The target is a Clan AA aspartic protease from Planctomycetales.

Target sequence: MNGIVDDSRRALVDLRVGRTESEQPSTITVWVDTAFDGFLVFPRTMIEDLGLDQEALAEAILADGRHVTLESYGCHVEWFGKTVAAQVIANEGQLPLLGTELLAEHRLVVDYAARTVALD

Starting minibinder sequence: RPPRKDYFTLPIEDDDGEEVNLLVKVMLYDDGSFDWEVDYYPGKDPDPELSDRMRAEIDAKVREKLQ

Backbone model:
């Protein structure tokens, strides 16, 4: 999987995401966030447009140690020759993010000089 | 049936010369045509006013992404 580093130095990759394994997936540009210990974060309007099913509430721990409860949703991601179930956290006023739950077991290379991202 | 939707984060130059990353929703129709709208403009109200220059840049970048 390959991506780019944009002019703001964000590492961006395109994911194929669907509500179910059988639906034609949408292509979604996500910002790779190695500080996020989950699967995905989408704006609420995108979650509504994709028709994602709400799951149980998720608990998260903020950088200051506080516990919060977040809305979570289910989706399916085309991921290295497989379709994997992933959890989406809704967050207002944020670009779509990709977290370490999907990056685990893969090598991420972000080359800021060449403006390339490789994930394998 | 409803069109397929793609969502791109696109770096666009605003009218002040600053780069902004826009979340752009693209509606793809069966005849190969598309429409787009900005779903998220950081720091703006929903459905923000876009200059003709910004619209042209967004359109060009969407076409590039869809190739």
């Amino acid at each position: 999987m390959n991506g780019i580093v944009d002019d703001s130095r964000r590492a961006l990759v395109d994911l194929r995401v669907g509500r179910t394994e059988s639906e034609q997936p949408s292509t979604i540009t996500v910002w790779v966030d190695t500080a996020f210990d989950g699967f995905l974060v989408f704006p609420r309007t995108m979650i509504e447009d994709l028709g994602l099913d709400q799951e149980a509430l998720a608990e998260a721990i903020l950088a200051d140690g506080r516990h919060v409860t977040l809305e979570s949703y289910g989706c399916h991601v085309e991921w290295f020759g497989k379709t994997v179930a992933a959890q989406v956290i809704a967050n207002e006023g944020q670009l779509p993010l990709l977290g370490t739950e999907l990056l685990a077991e893969h090598r991420l290379v972000v080359d800021y000089a060449a403006r390339t991202v490789a994930l394998d | 049936r409803p069109p397929r939707k793609d969502y791109f984060t696109l770096p666009i130059e605003d009218d002040d010369g600053e780069e902004v990353n826009l979340l752009v929703k693209v509606m793809l129709y069966d005849d190969g045509s598309f429409d787009w709208e900005v779903d998220y403009y950081p720091g703006k109200d929903p459905d923000p006013e876009l200059s003709d220059r910004m619209r042209a840049e967004i359109d060009a970048k969407v076409r590039e992404k869809l190739q």

All structures and binding effects described here are computed, not measured.

The first candidate carries Asn21Leu, which is expected to leave the complex about as stable as before. On the binder's second strand, asparagine only grazes the target, whereas leucine rests against target Arg10 and Leu95. The added packing brings no clear benefit, so the starting design remains the template for further substitutions.

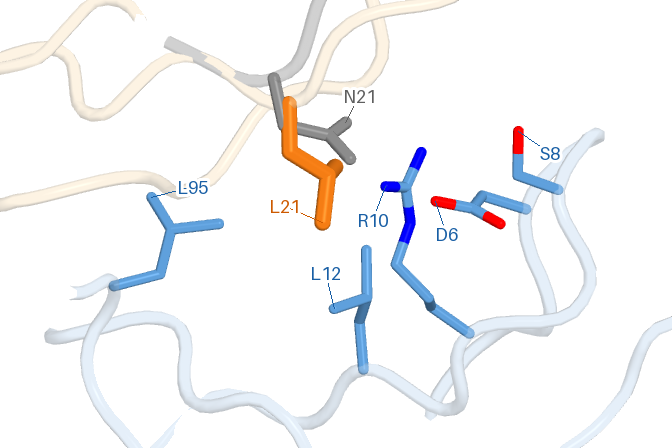
Asn21Leu with target Ser8, Arg10 and Leu95, showing the old side chain in gray, the new in orange and target residues in blue. Throughout, dashed lines are the polar contacts of just the one model drawn; the discussion ignores those that don't recur across predictions.

Within the binder's first strand, Phe8Ser decreases predicted affinity. Phenylalanine lies against target Thr27, a contact that the small, polar serine probably cannot replace, although this candidate cannot be placed reliably on the target.

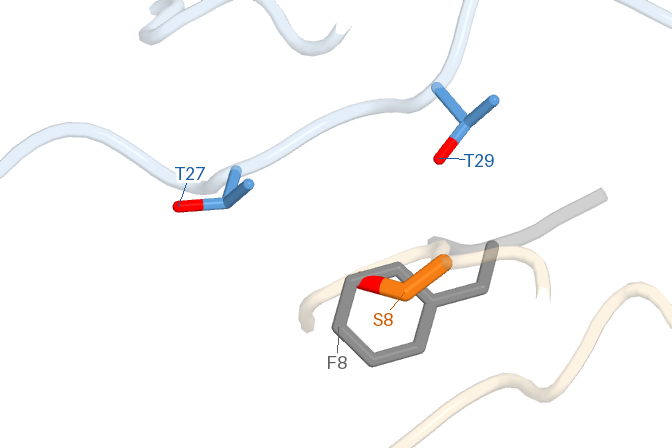
Phe8Ser with target Thr27 and Thr29.

For Asp6Leu, on the same strand, predicted affinity declines steeply from the template. Aspartate touches target Thr27 and hydrogen-bonds to its backbone. The candidate's binding geometry is uncertain, but a leucine side chain cannot form that bond, which may explain the loss.

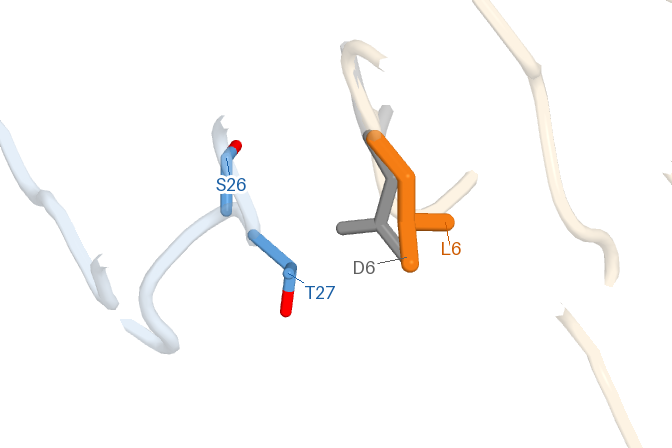
Asp6Leu with target Ser26 and Thr27.

The Thr9Ile candidate, set against the template, is predicted to be a stronger binder. This first-strand residue keeps its contacts with target Thr29 and Leu95, reaches target Leu12 and gains a backbone hydrogen bond to Thr29. Isoleucine retains the branched shape that suits strands, and its larger nonpolar surface probably fits the leucines better. Nearby, binder Asn21 replaces Glu19 as the hydrogen-bond partner of target Ser8. This candidate becomes the template.

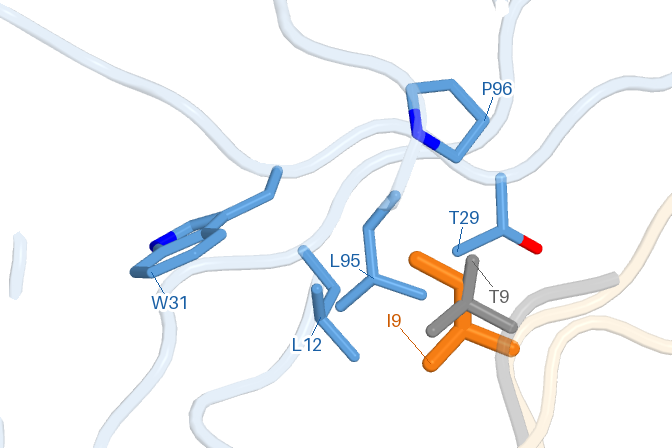
Thr9Ile with target Leu12, Thr29 and Leu95.

The computed effect of Tyr7Ile on binding is negative. Both residues pair the first strand with target Thr27 and Thr29 through backbone hydrogen bonds, and both touch target Ile28 and Met46. The shorter isoleucine, however, loses the contact with target Leu50 and the hydrogen bond to target Asp49, suggesting that tyrosine's reach matters.

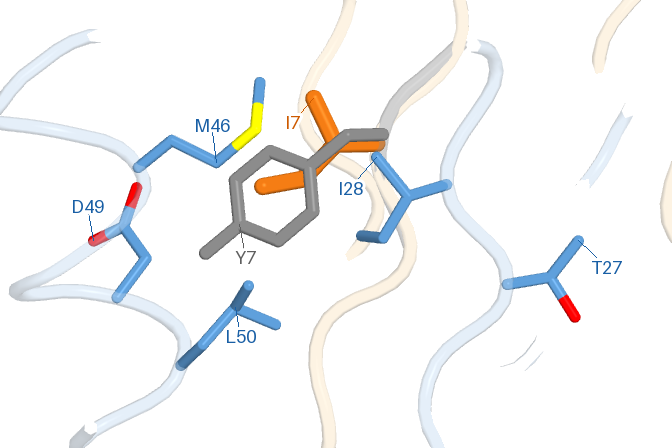
Tyr7Ile with target Ile28, Met46, Asp49 and Leu50.

Phe8Tyr is expected to leave the strength of the complex essentially unchanged. Either ring lies against target Thr27, and the extra hydroxyl appears to offer little. The template keeps phenylalanine.

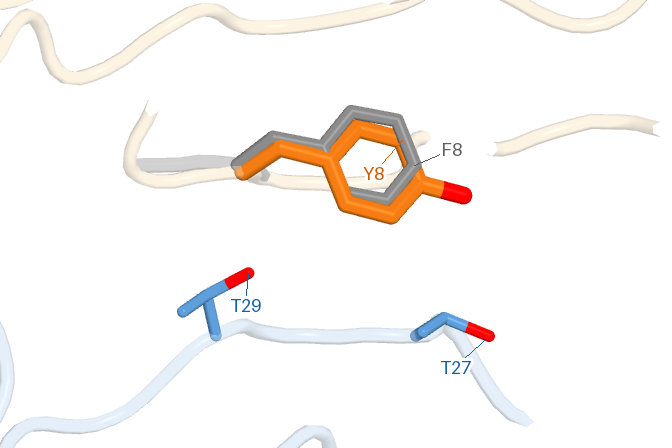
Phe8Tyr with target Thr27 and Thr29.

At the same binder position, Phe8Met lowers modelled affinity. Methionine gives up the packing against target Thr27 and only brushes target Thr29. Taken with serine and tyrosine, it suggests that this surface prefers a flat aromatic ring.

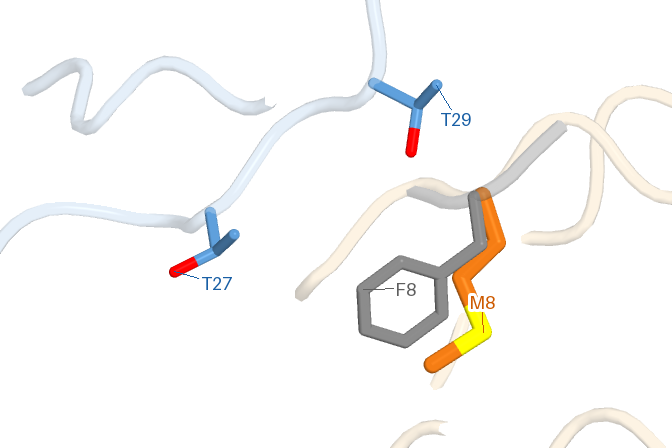
Phe8Met with target Thr27 and Thr29.

With Asn21Lys, predicted affinity falls below that of the template. Lysine keeps the hydrogen bond to target Ser8 and adds a salt bridge to target Asp6, but it also brings positive charge close to target Arg10. That repulsion, along with the loss of binder Ile9's backbone hydrogen bond, may outweigh the new pairing.

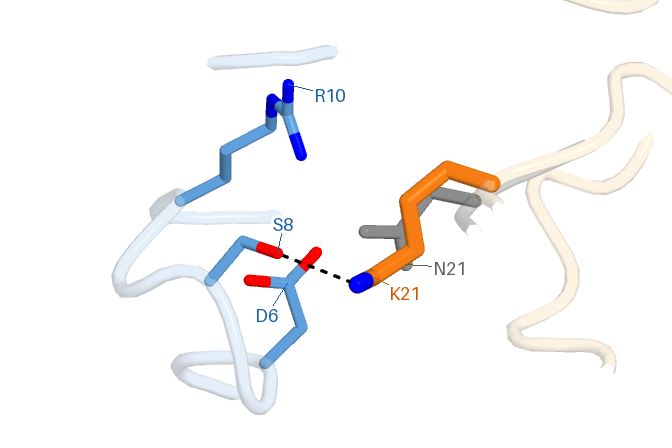
Asn21Lys with target Asp6, Ser8 and Arg10.

The candidate combining Tyr7Glu and Lys65Glu is predicted to bind far more weakly than the template. Binder Tyr7 normally covers target Ile28, Met46 and Leu50 and bonds to Asp49, while Lys65, on the binder's helix, forms a salt bridge with target Asp14. No dependable arrangement emerges for the candidate. Both glutamates would plausibly face acidic residues, but their separate costs are unknown.

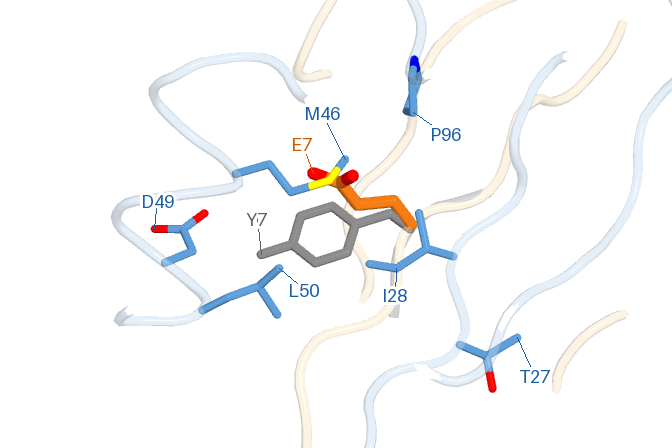
Tyr7Glu, laid onto the template's pose, with target Ile28, Met46, Asp49 and Leu50.

The predicted effect of Lys65Leu on binding is negative. Uncharged leucine loses the salt bridge to target Asp14 and finds no lasting contact in its place. Binder Tyr7, Phe8 and Ile9 also lose some packing, so the bridge may help seat the first strand.

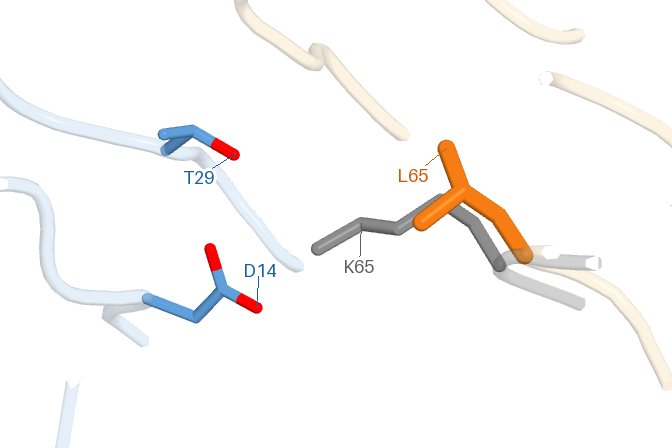
Lys65Leu with target Asp14 and Thr29.

Ile9His is expected to weaken the complex. Histidine still meets target Thr29 and Leu95, but the contact with target Leu12 and the backbone hydrogen bond to Thr29 disappear. These are the interactions that isoleucine gains over threonine, which supports a preference for a branched, nonpolar side chain.

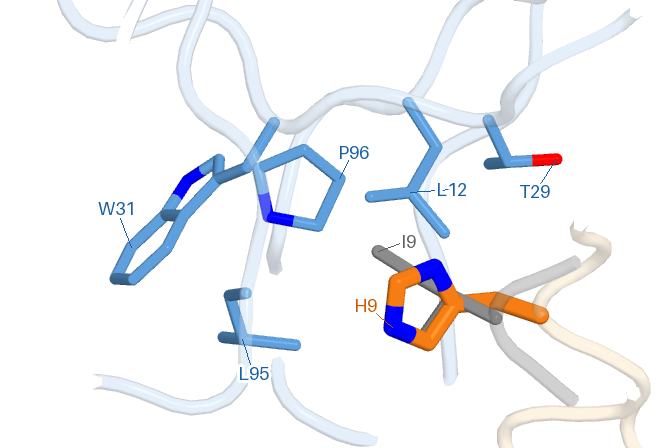
Ile9His with target Leu12, Thr29 and Leu95.

Early in the binder's first strand, Arg4His increases predicted affinity. Histidine preserves arginine's contact with target Gln24 and adds a hydrogen bond to the backbone of target Pro25. Its compact ring may hold a polar group at a more suitable distance. The substitution joins Ile9 in the template.

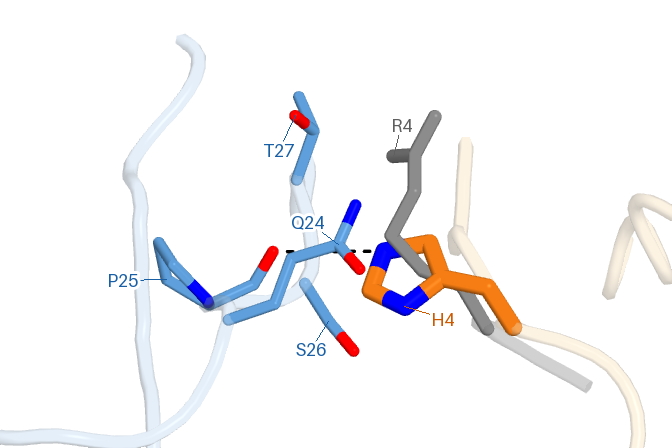
Arg4His with target Gln24, Pro25, Ser26 and Thr27.

For Asn21Pro, computed affinity improves on the template. Proline trades the hydrogen bond to target Ser8 for packing against target Arg10 and Leu95. Leucine reaches the same residues without benefit in the starting design, so these contacts alone do not explain the gain. Proline's rigidity or the intervening substitutions may contribute. Pro21 is carried forward.

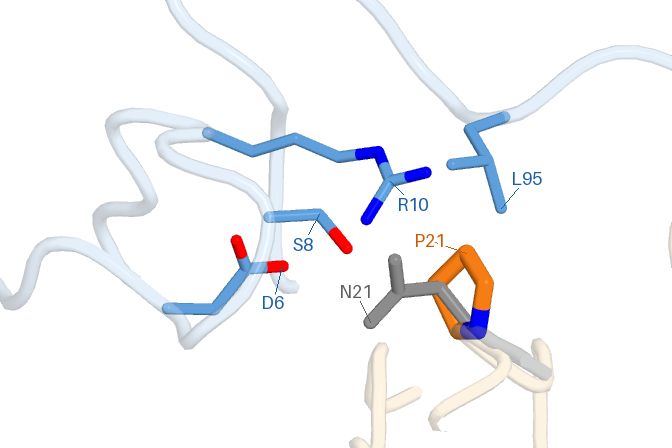
Asn21Pro with target Ser8, Arg10 and Leu95.

The candidate with Asp6Tyr and Leu23Ile, set against the template, is a much weaker binder in the predictions. Tyrosine still touches target Thr27 but loses the hydrogen bond to its backbone, and binder His4 and Lys5 shift their bonds from target Pro25 and Ser26 to Thr27. On the second strand, isoleucine keeps leucine's contacts with target Met46 and Pro96 and adds Pro43. The Asp6Leu result makes position 6 the likelier cause, though neither substitution is tested alone.

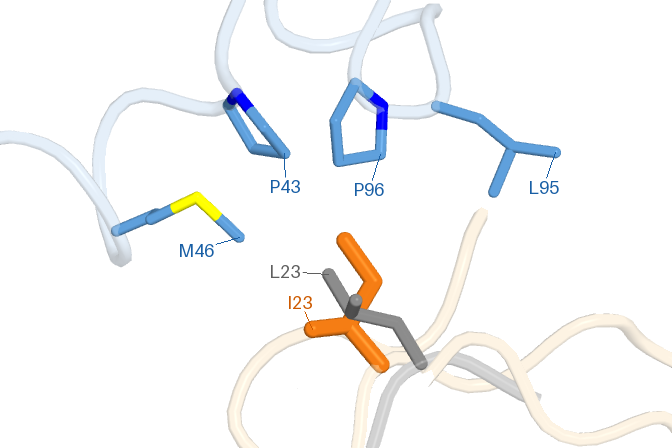
Leu23Ile with target Pro43, Met46 and Pro96.

The joint effect of Lys5Leu and Asp39Leu on modelled binding is positive. On the first strand, Leu5 keeps the backbone hydrogen bond to target Ser26 and settles against target Asp49. On the third, Leu39 only skims target Thr45 but removes a negative charge near that same Asp49. Better packing, relief of repulsion or both could be responsible, and both substitutions enter the template.

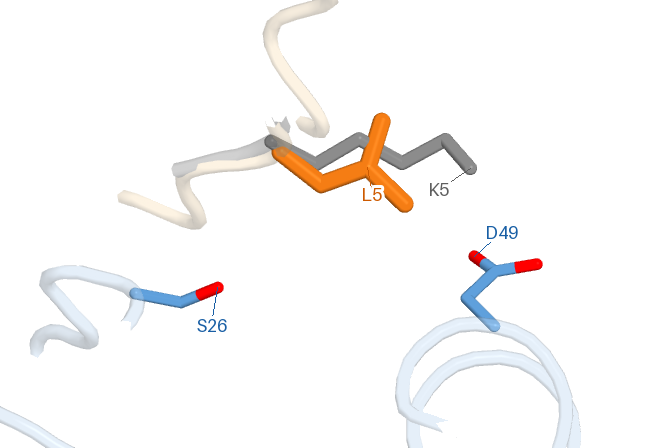
Lys5Leu with target Ser26 and Asp49.

Lys25His, on the second strand, is expected to weaken the complex. Lysine forms a salt bridge with target Asp49, which the shorter, mostly uncharged histidine hardly reaches. Losing that attraction is the likely cause, and lysine stays.

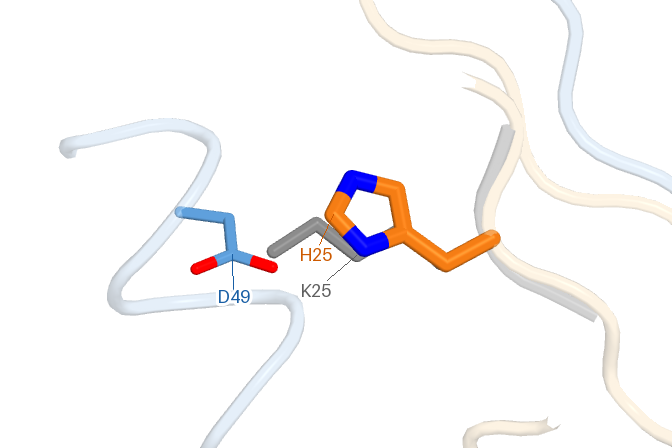
Lys25His with target Asp49.

The best design combines Arg4His, Lys5Leu, Thr9Ile, Asn21Pro and Asp39Leu. It is predicted to bind far better than the starting design, and its interface is modelled with confidence.

Final sequence: RPPHLDYFILPIEDDDGEEVPLLVKVMLYDDGSFDWEVLYYPGKDPDPELSDRMRAEIDAKVREKLQ

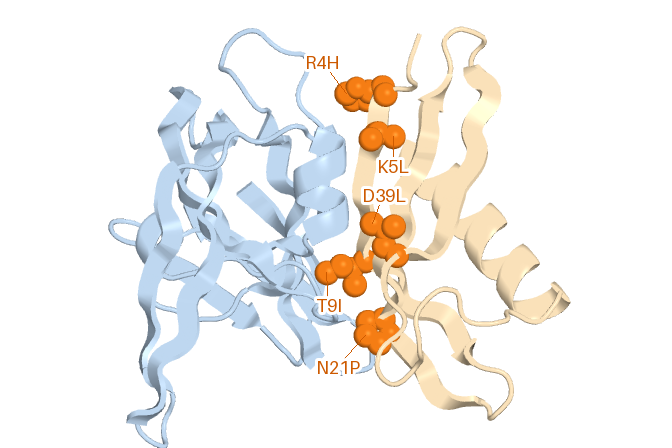
The final complex, with the target in pale blue, the binder in pale orange and the substituted side chains as orange spheres.

The predictions favor a binder whose first strand, from position 4 to 9, runs along target residues 24 to 30 and hydrogen-bonds to their backbone. Histidine suits position 4, where it bonds to target Pro25, and aspartate suits position 6, where it bonds to target Thr27. Position 7 favors a tyrosine spanning target Ile28, Met46, Asp49 and Leu50, position 8 an aromatic ring over target Thr27, and position 9 an isoleucine against target Leu12 and Leu95.

Around this strand, the predictions favor proline at 21, leucines at 5 and 39 taken together, and lysines at 25 and 65 to pair with target Asp49 and Asp14. Binder Leu23 and Tyr40 add packing against the target's loop from Gly93 to Pro96, though neither is varied alone. The changes to avoid are those that put a bulky hydrophobic residue at 6, remove the ring at 7 or 8, make position 9 polar, break either lysine's salt bridge or bring positive charge beside target Arg10.